The target is an ArnR1-like winged helix-turn-helix domain-containing protein: MKRKRSRTDIIHDMLRCILEKNNRIKPTHLMYKSNLSHSQMNLYLEELLKMGLIGKIAEKGKTLIMTTTKGTDFYRQYSQMREFEKTFGLE

Our starting design is a minibinder of 90 residues: MSEEEEELEELERELKKLKKFEKSVKRMIKLILELVKARKKGKSPKDPDPPDDPPDDPPNIVEEFMEHLRRLQKKAKKVEKRLVKKKRAL

Predicted starting complex, target first:
Amino acid sequence: MKRKRSRTDIIHDMLRCILEKNNRIKPTHLMYKSNLSHSQMNLYLEELLKMGLIGKIAEKGKTLIMTTTKGTDFYRQYSQMREFEKTFGLE
Amino acid sequence: MSEEEEELEELERELKKLKKFEKSVKRMIKLILELVKARKKGKSPKDPDPPDDPPDDPPNIVEEFMEHLRRLQKKAKKVEKRLVKKKRAL
Repeated sequence: MKRKRSRTDIIHDMLRCILEKNNRIKPTHLMYKSNLSHSQMNLYLEELLKMGLIGKIAEKGKTLIMTTTKGTDFYRQYSQMREFEKTFGLE
Repeated sequence: MSEEEEELEELERELKKLKKFEKSVKRMIKLILELVKARKKGKSPKDPDPPDDPPDDPPNIVEEFMEHLRRLQKKAKKVEKRLVKKKRAL
């Protein structure tokens, strides 16, 4: 049964998961932590890469995901905006 | 007597918070617009890759963010107008 998250919530969750894992997370782990299907993961990951919010790091033959400086700034600003949104009940 | 002054101070605090919210929404909009422009930078659409072809009418995540932010901007403006009107009535 799918959780009903908006697409903006999904992006926010993905960025949070990356940052919580010390800004280094395996793609399969990110998919699991973000509760995404494989097809959703591919779609959102590609969009985040295109927007310049995340990047890929190659380490010892493995690919890891990290946020860029823009991605971290985006996450922080969006989180602050979400706190204000809750304060004013604007959902 | 100081009840009116307390109410006015609370309204001013709420207006200040709301203006901060409006500012954060504007910053998010600018950030997204800059990200979109960077993605399209001098390669007008004739540059083939990115490898992902347009997904066949999938949701456009960038447009989803912009729609949400603009809606928040409108809601915040409505709240601001109500608070300013309330403040003037005091």

The site is a largely helical surface of the target, with a hydrophobic stretch running from I11 and M51 through F74, Y78 and M81 to F84, F88 and L90. Polar residues such as R7, E47, Q77 and Q80 border it. The binder lays two helices against this surface, the first contributing F21, M28 and L35, among others, and the second I61, E64, F65 and L72.

Every structure and binding effect here is computed, and none is measured. Each mutant is made from the best design so far, the working design, and compared with it.

We begin with F21→A/I61→P, and the result is a large predicted loss. In the first helix, F21 rests against the target's M81, F84 and L90; in the second, I61 meets the target's I11, Y44 and E47. The mutant cannot be placed reliably on the target. Alanine removes an aromatic ring and proline can distort a helix, so either edit could be responsible.

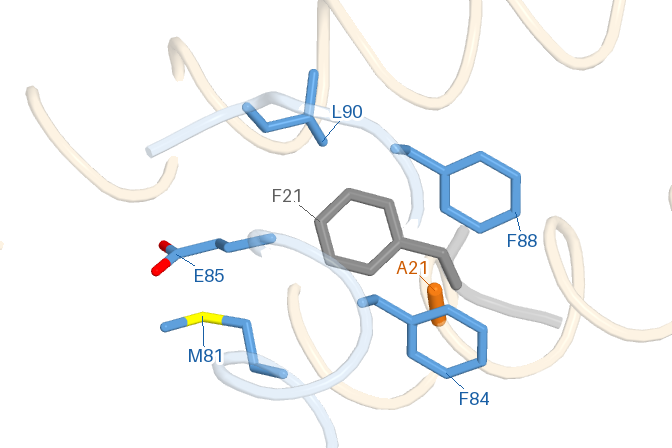
F21→A, with the old binder side chain in gray, the new one in orange, and target residues M81, F84, E85, F88 and L90 in blue. These views use one predicted model apiece and draw its polar contacts as dashes; only those that persist from model to model count as bonds in the text.

The mutant I32→F/E64→R is expected to be a weaker binder. Originally, I32 in the first helix touches the target's F74, while E64 in the second forms a salt bridge with the target's R7. After the edits, the binding arrangement is uncertain. Crowding by phenylalanine and repulsion between arginines are both plausible, and this pair cannot separate them.

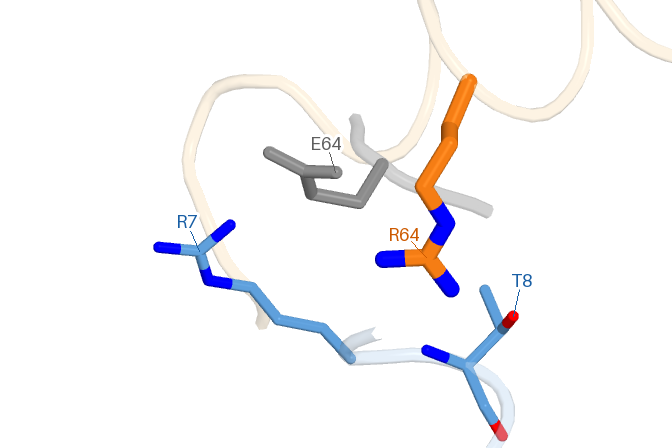
E64→R near target R7 and T8, with the mutant laid onto the earlier design's pose.

With L18→F/P50→K, the prediction is essentially unchanged. Phenylalanine at position 18 of the first helix leans on the target's F88, as leucine does, and loop position 50 makes no lasting contact with either side chain. A hydrogen bond appears between binder H68 and target E85, without a net benefit. We keep the starting design.

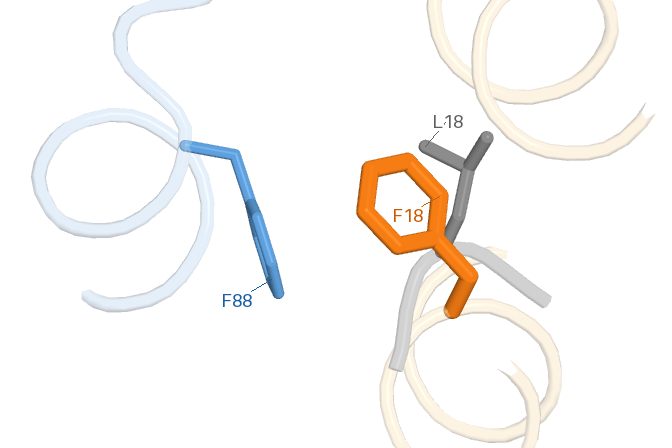
L18→F beside target F88.

The loop edit P54→T also comes out level in the calculation. Proline has no persistent partner, whereas threonine touches the target's Q40. A small contact from a loop may simply be worth too little to matter, and the edit is not kept.

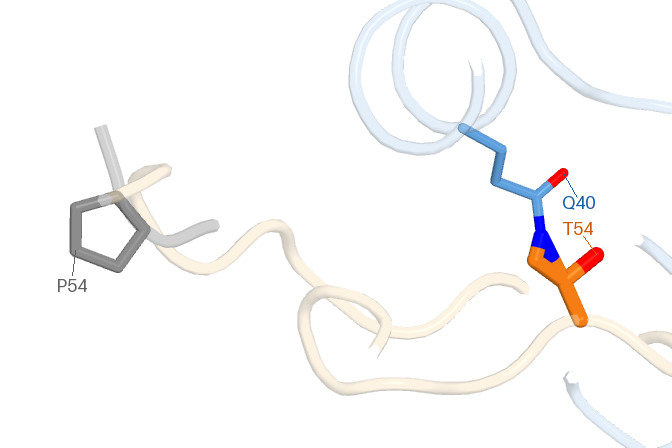
P54→T near target Q40, with the old binder laid onto the new pose.

In the first helix, M28→L is predicted to bind about as tightly as the working design. Methionine lies against the target's F74, Q77 and Y78; leucine keeps those neighbors and also reaches M81. In this setting, either hydrophobic side chain seems able to cover the patch. Methionine stays.

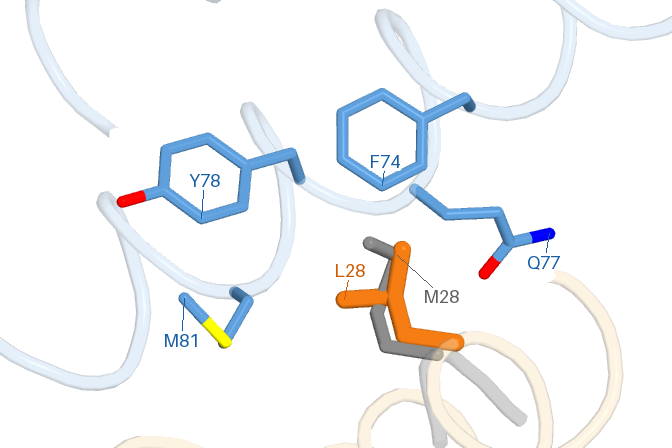
M28→L among target F74, Q77, Y78 and M81.

Now take F21→T, which is strongly disfavored by the calculation. The ring that lies against target M81, F84 and L90 gives way to a short, polar, branched side chain, and no dependable complex emerges. Because this edit comes alone, we can assign the loss to position 21. Threonine probably covers too little of that hydrophobic surface, and it is also less suited to a helix.

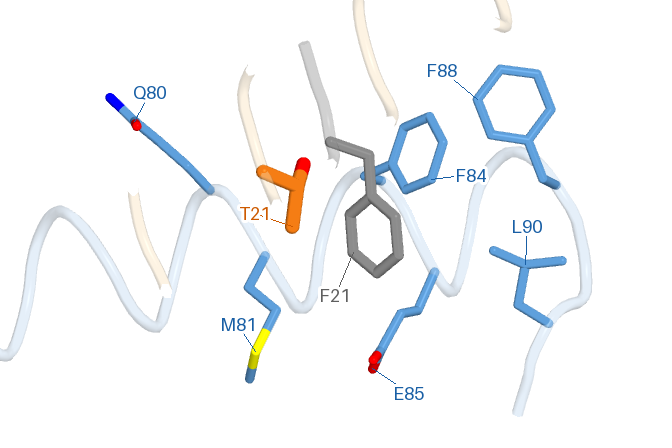
F21→T with target Q80, M81, F84, E85, F88 and L90.

On its own, E64→R comes out behind in the prediction. The glutamate that pairs with target R7 becomes a positive residue, and the binder's placement is again unclear. Trading attraction for repulsion is a reasonable explanation. This edit is enough to produce a loss like that of I32→F/E64→R, so that pair tells us little about position 32.

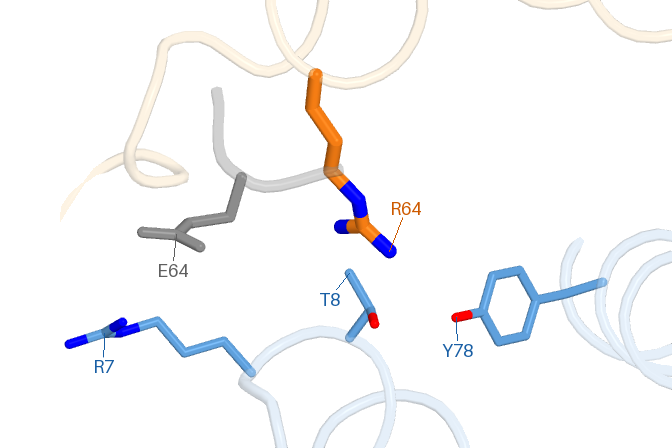
E64→R near target R7, T8 and Y78, with the mutant laid onto the earlier design's pose.

In the second helix, V62→L gives a predicted gain. Valine only grazes the target's M51, while the longer leucine settles against it, which plausibly improves the hydrophobic fit. Other contacts shift too: binder I61 reaches target R7, binder F65 reaches target M81, and binder H68 hydrogen-bonds to target E85. Meanwhile the binder's V25, I32 and P59 lose their respective contacts with target M81, F74 and R7. The benefit may therefore involve a broader adjustment. This mutant becomes the working design.

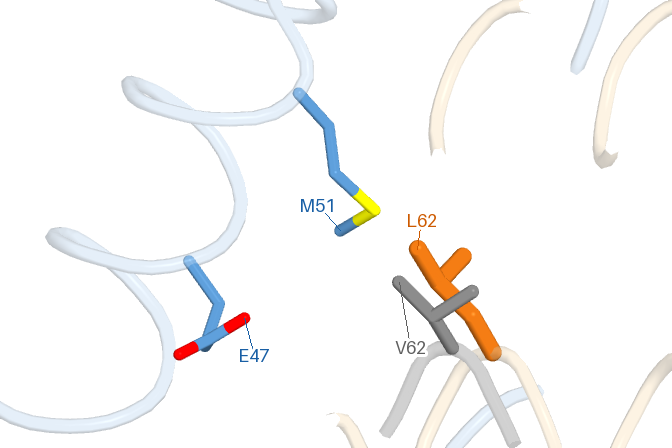
V62→L beside target E47 and M51.

With L62 in place, F21→Y/E64→H is predicted to bind much more weakly. In the working design, F21 contacts target F84 and L90, and E64 now only brushes target S6 and R7. The mutant has no trustworthy pose to inspect. Tyrosine brings a hydroxyl to a hydrophobic patch, and histidine removes a negative charge near the target's arginine; either or both could hurt.

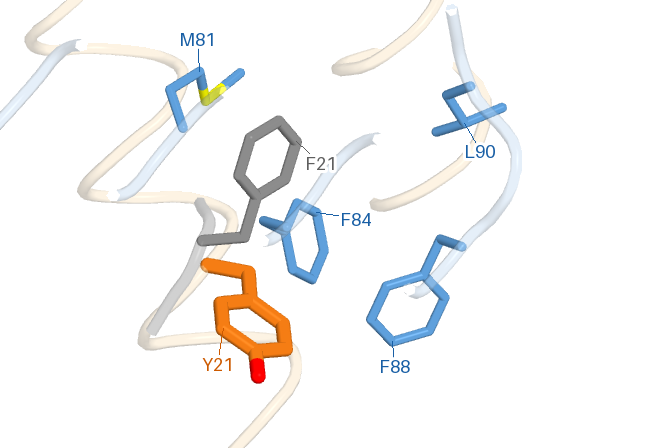
F21→Y with target M81, F84, F88 and L90.

At the same positions, F21→W/E64→Q falls far behind in the prediction. Again the calculation cannot settle where the binder sits. Tryptophan may be too bulky for the space phenylalanine occupies by target F84 and L90, while glutamine keeps roughly the shape of glutamate but loses its charge. We cannot divide the loss between them.

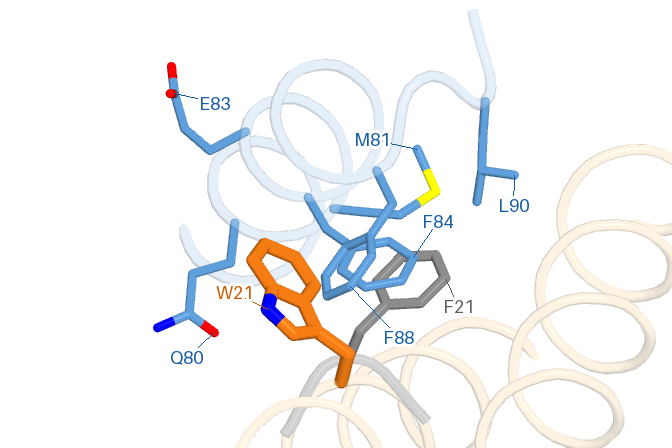
F21→W with target Q80, M81, E83, F84, F88 and L90.

The single edit E64→Y brings a large predicted loss. Glutamate's faint contacts with target S6 and R7 do not explain an effect this big, and the mutant offers no reliable structure. Still, both arginine and tyrosine are now disfavored here as lone edits, which suggests that a negative charge near target R7 helps even without a steady salt bridge.

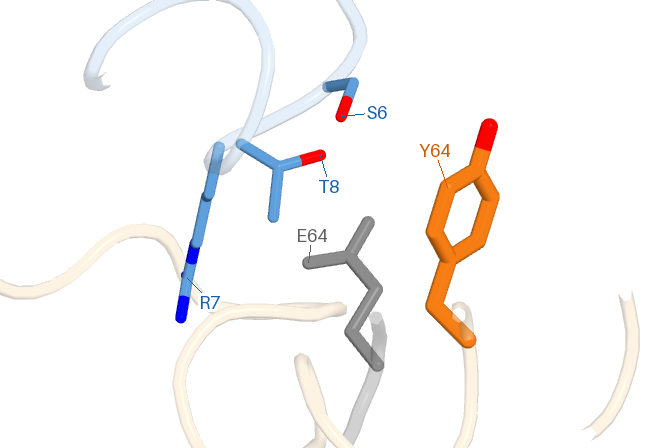
E64→Y near target S6, R7 and T8, with the mutant laid onto the earlier design's pose.

Next, F21→M/S24→T, both in the first helix, is expected to be a much weaker binder. Methionine keeps the contact with target F84 but loses the one with L90. Where serine just skims target Q77 and Q80, threonine presses against Q77 and hydrogen-bonds to Q80. Binder H68 also gains contact with target M81. Added contacts, then, do not guarantee a better prediction. Loss of the ring is the likelier cause, given F21→T, although neither edit here is tested alone.

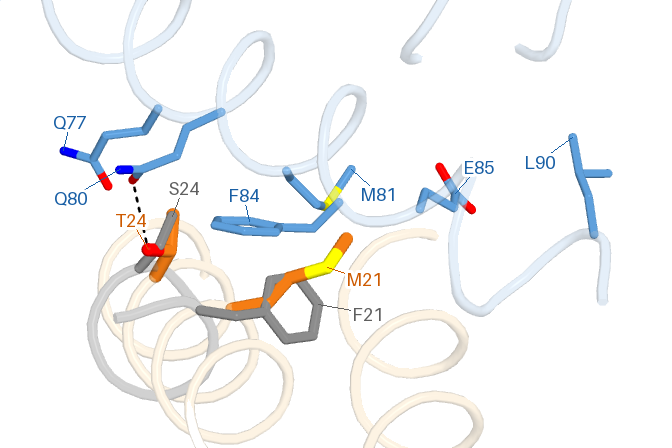
F21→M/S24→T with target Q77, Q80, M81, F84, E85 and L90.

Along the same helix, K17→M/R27→Y is disfavored by the calculation. Methionine touches target F88 just as lysine does. Tyrosine exchanges arginine's glancing contact with target Q77 for a hydrogen bond to target D73. Elsewhere, binder F21, S24 and H68 gain interactions with target Q80, Q77 and M81, respectively, while binder L31, L35 and L69 lose theirs with target F74, L53 and M81. The lost leucine packing may outweigh the additions.

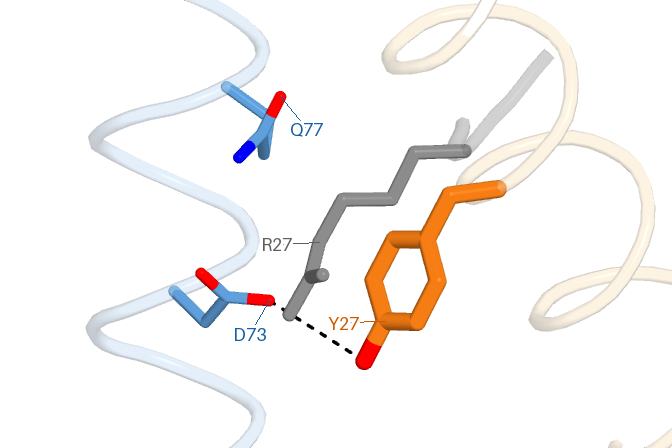
R27→Y beside target D73 and Q77.

The mutant S24→N/K75→R is predicted to bind much more tightly. In place of serine's marginal contacts, asparagine hydrogen-bonds to the target's Q77 and Q80 side chains and the Q77 backbone, and nestles against Q80, M81 and F84. Its amide reaches farther than a serine hydroxyl and can both donate and accept hydrogen bonds, which suits the neighboring glutamines. In the second helix, arginine retains lysine's contact with target L90 and adds a hydrogen bond to its backbone.

Binder F21 also gains target F88, while binder I61 loses target Y44 and E47, and binder L69 loses target M81. The network around N24 is an appealing explanation, but the credit belongs to the pair. Both edits join L62 in the working design.

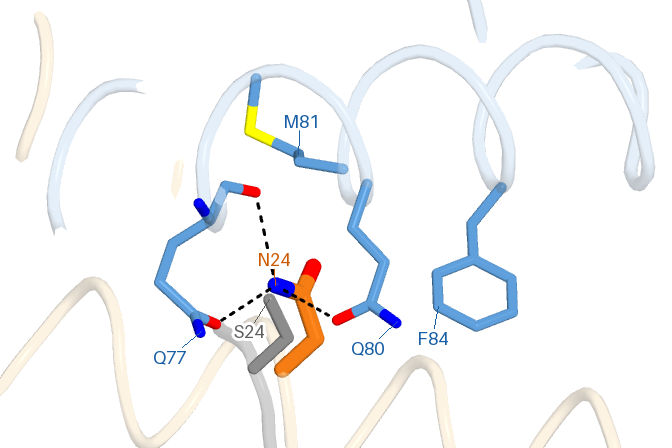
S24→N among target Q77, Q80, M81 and F84.

From there, M28→L/G42→Q in the first helix comes out far behind in the prediction. Leucine retains methionine's contacts with target F74, Q77 and Y78 and adds a backbone hydrogen bond to Q77. Glutamine grazes target K50, where glycine has no stable contact. Binder F65 and H68 pick up target I11 and M81, respectively, but binder K20 and F21 lose target F84 and F88, and N24 loses its bond to the target's Q77 backbone. Since M28→L is neutral in the starting design, we might suspect G42→Q. However, leucine may behave differently with N24 a turn away, so the cause remains open.

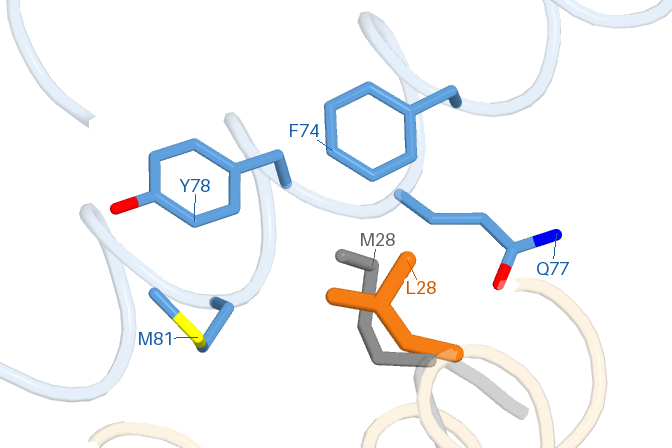
M28→L with target F74, Q77, Y78 and M81.

For R27→S/A76→V, the predicted loss is large. In this working design, R27 forms a salt bridge with target D73 and lies along Q77, while A76 in the second helix scarcely reaches target L90. The mutant's position on the target is unresolved. Serine lacks arginine's charge and reach, and valine is bulkier and less favorable in a helix than alanine, so either could contribute. Neither edit is kept.

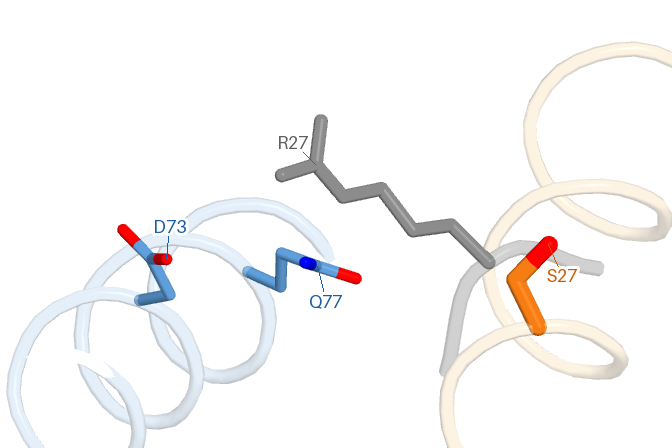
R27→S beside target D73 and Q77.

The best design overall carries S24→N/V62→L/K75→R. Its interface is modelled with confidence, and it is expected to be a much stronger binder than the starting design.

Its sequence is: MSEEEEELEELERELKKLKKFEKNVKRMIKLILELVKARKKGKSPKDPDPPDDPPDDPPNILEEFMEHLRRLQKRAKKVEKRLVKKKRAL

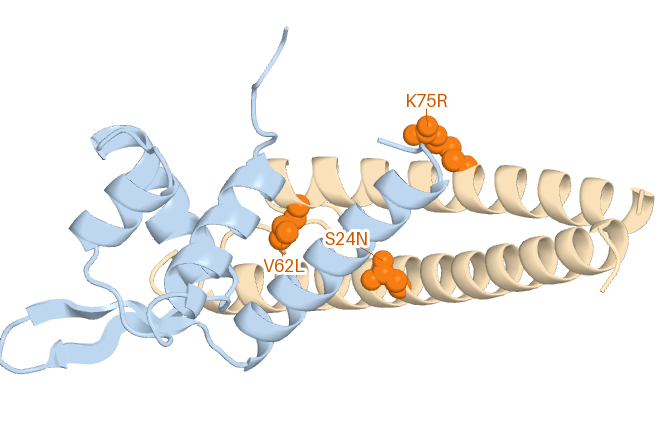
The whole final complex, with the target in pale blue, the binder in pale orange, and the side chains changed by S24→N/V62→L/K75→R as orange spheres.

So what does this target want from a binder? The predictions favor a hydrophobic face spread across both helices. Phenylalanine at binder position 21 covers target F84, F88 and L90, and leucine at 62 reaches target M51. Between them, the binder's M28, L31, L35, F65 and L72 cover the surface around target F74, Y78 and M81, although most of these positions are untested.

Around that face, the predictions favor matched polar groups: glutamate at 64 near target R7 and, as a pair, asparagine at 24 by target Q77 and Q80 with arginine at 75 by the target's L90 backbone. The best design also keeps R27 and R39 opposite target D73 and E47.

The calculations argue against replacing F21 or removing the charge of E64, since every mutant that does so falls behind, including single edits at each position. Replacing R27 looks risky too, though that evidence comes only from paired edits. The changes tried at binder positions 18, 50 and 54 offer no predicted benefit, and a new contact should always be weighed against the packing and charge pairing given up for it.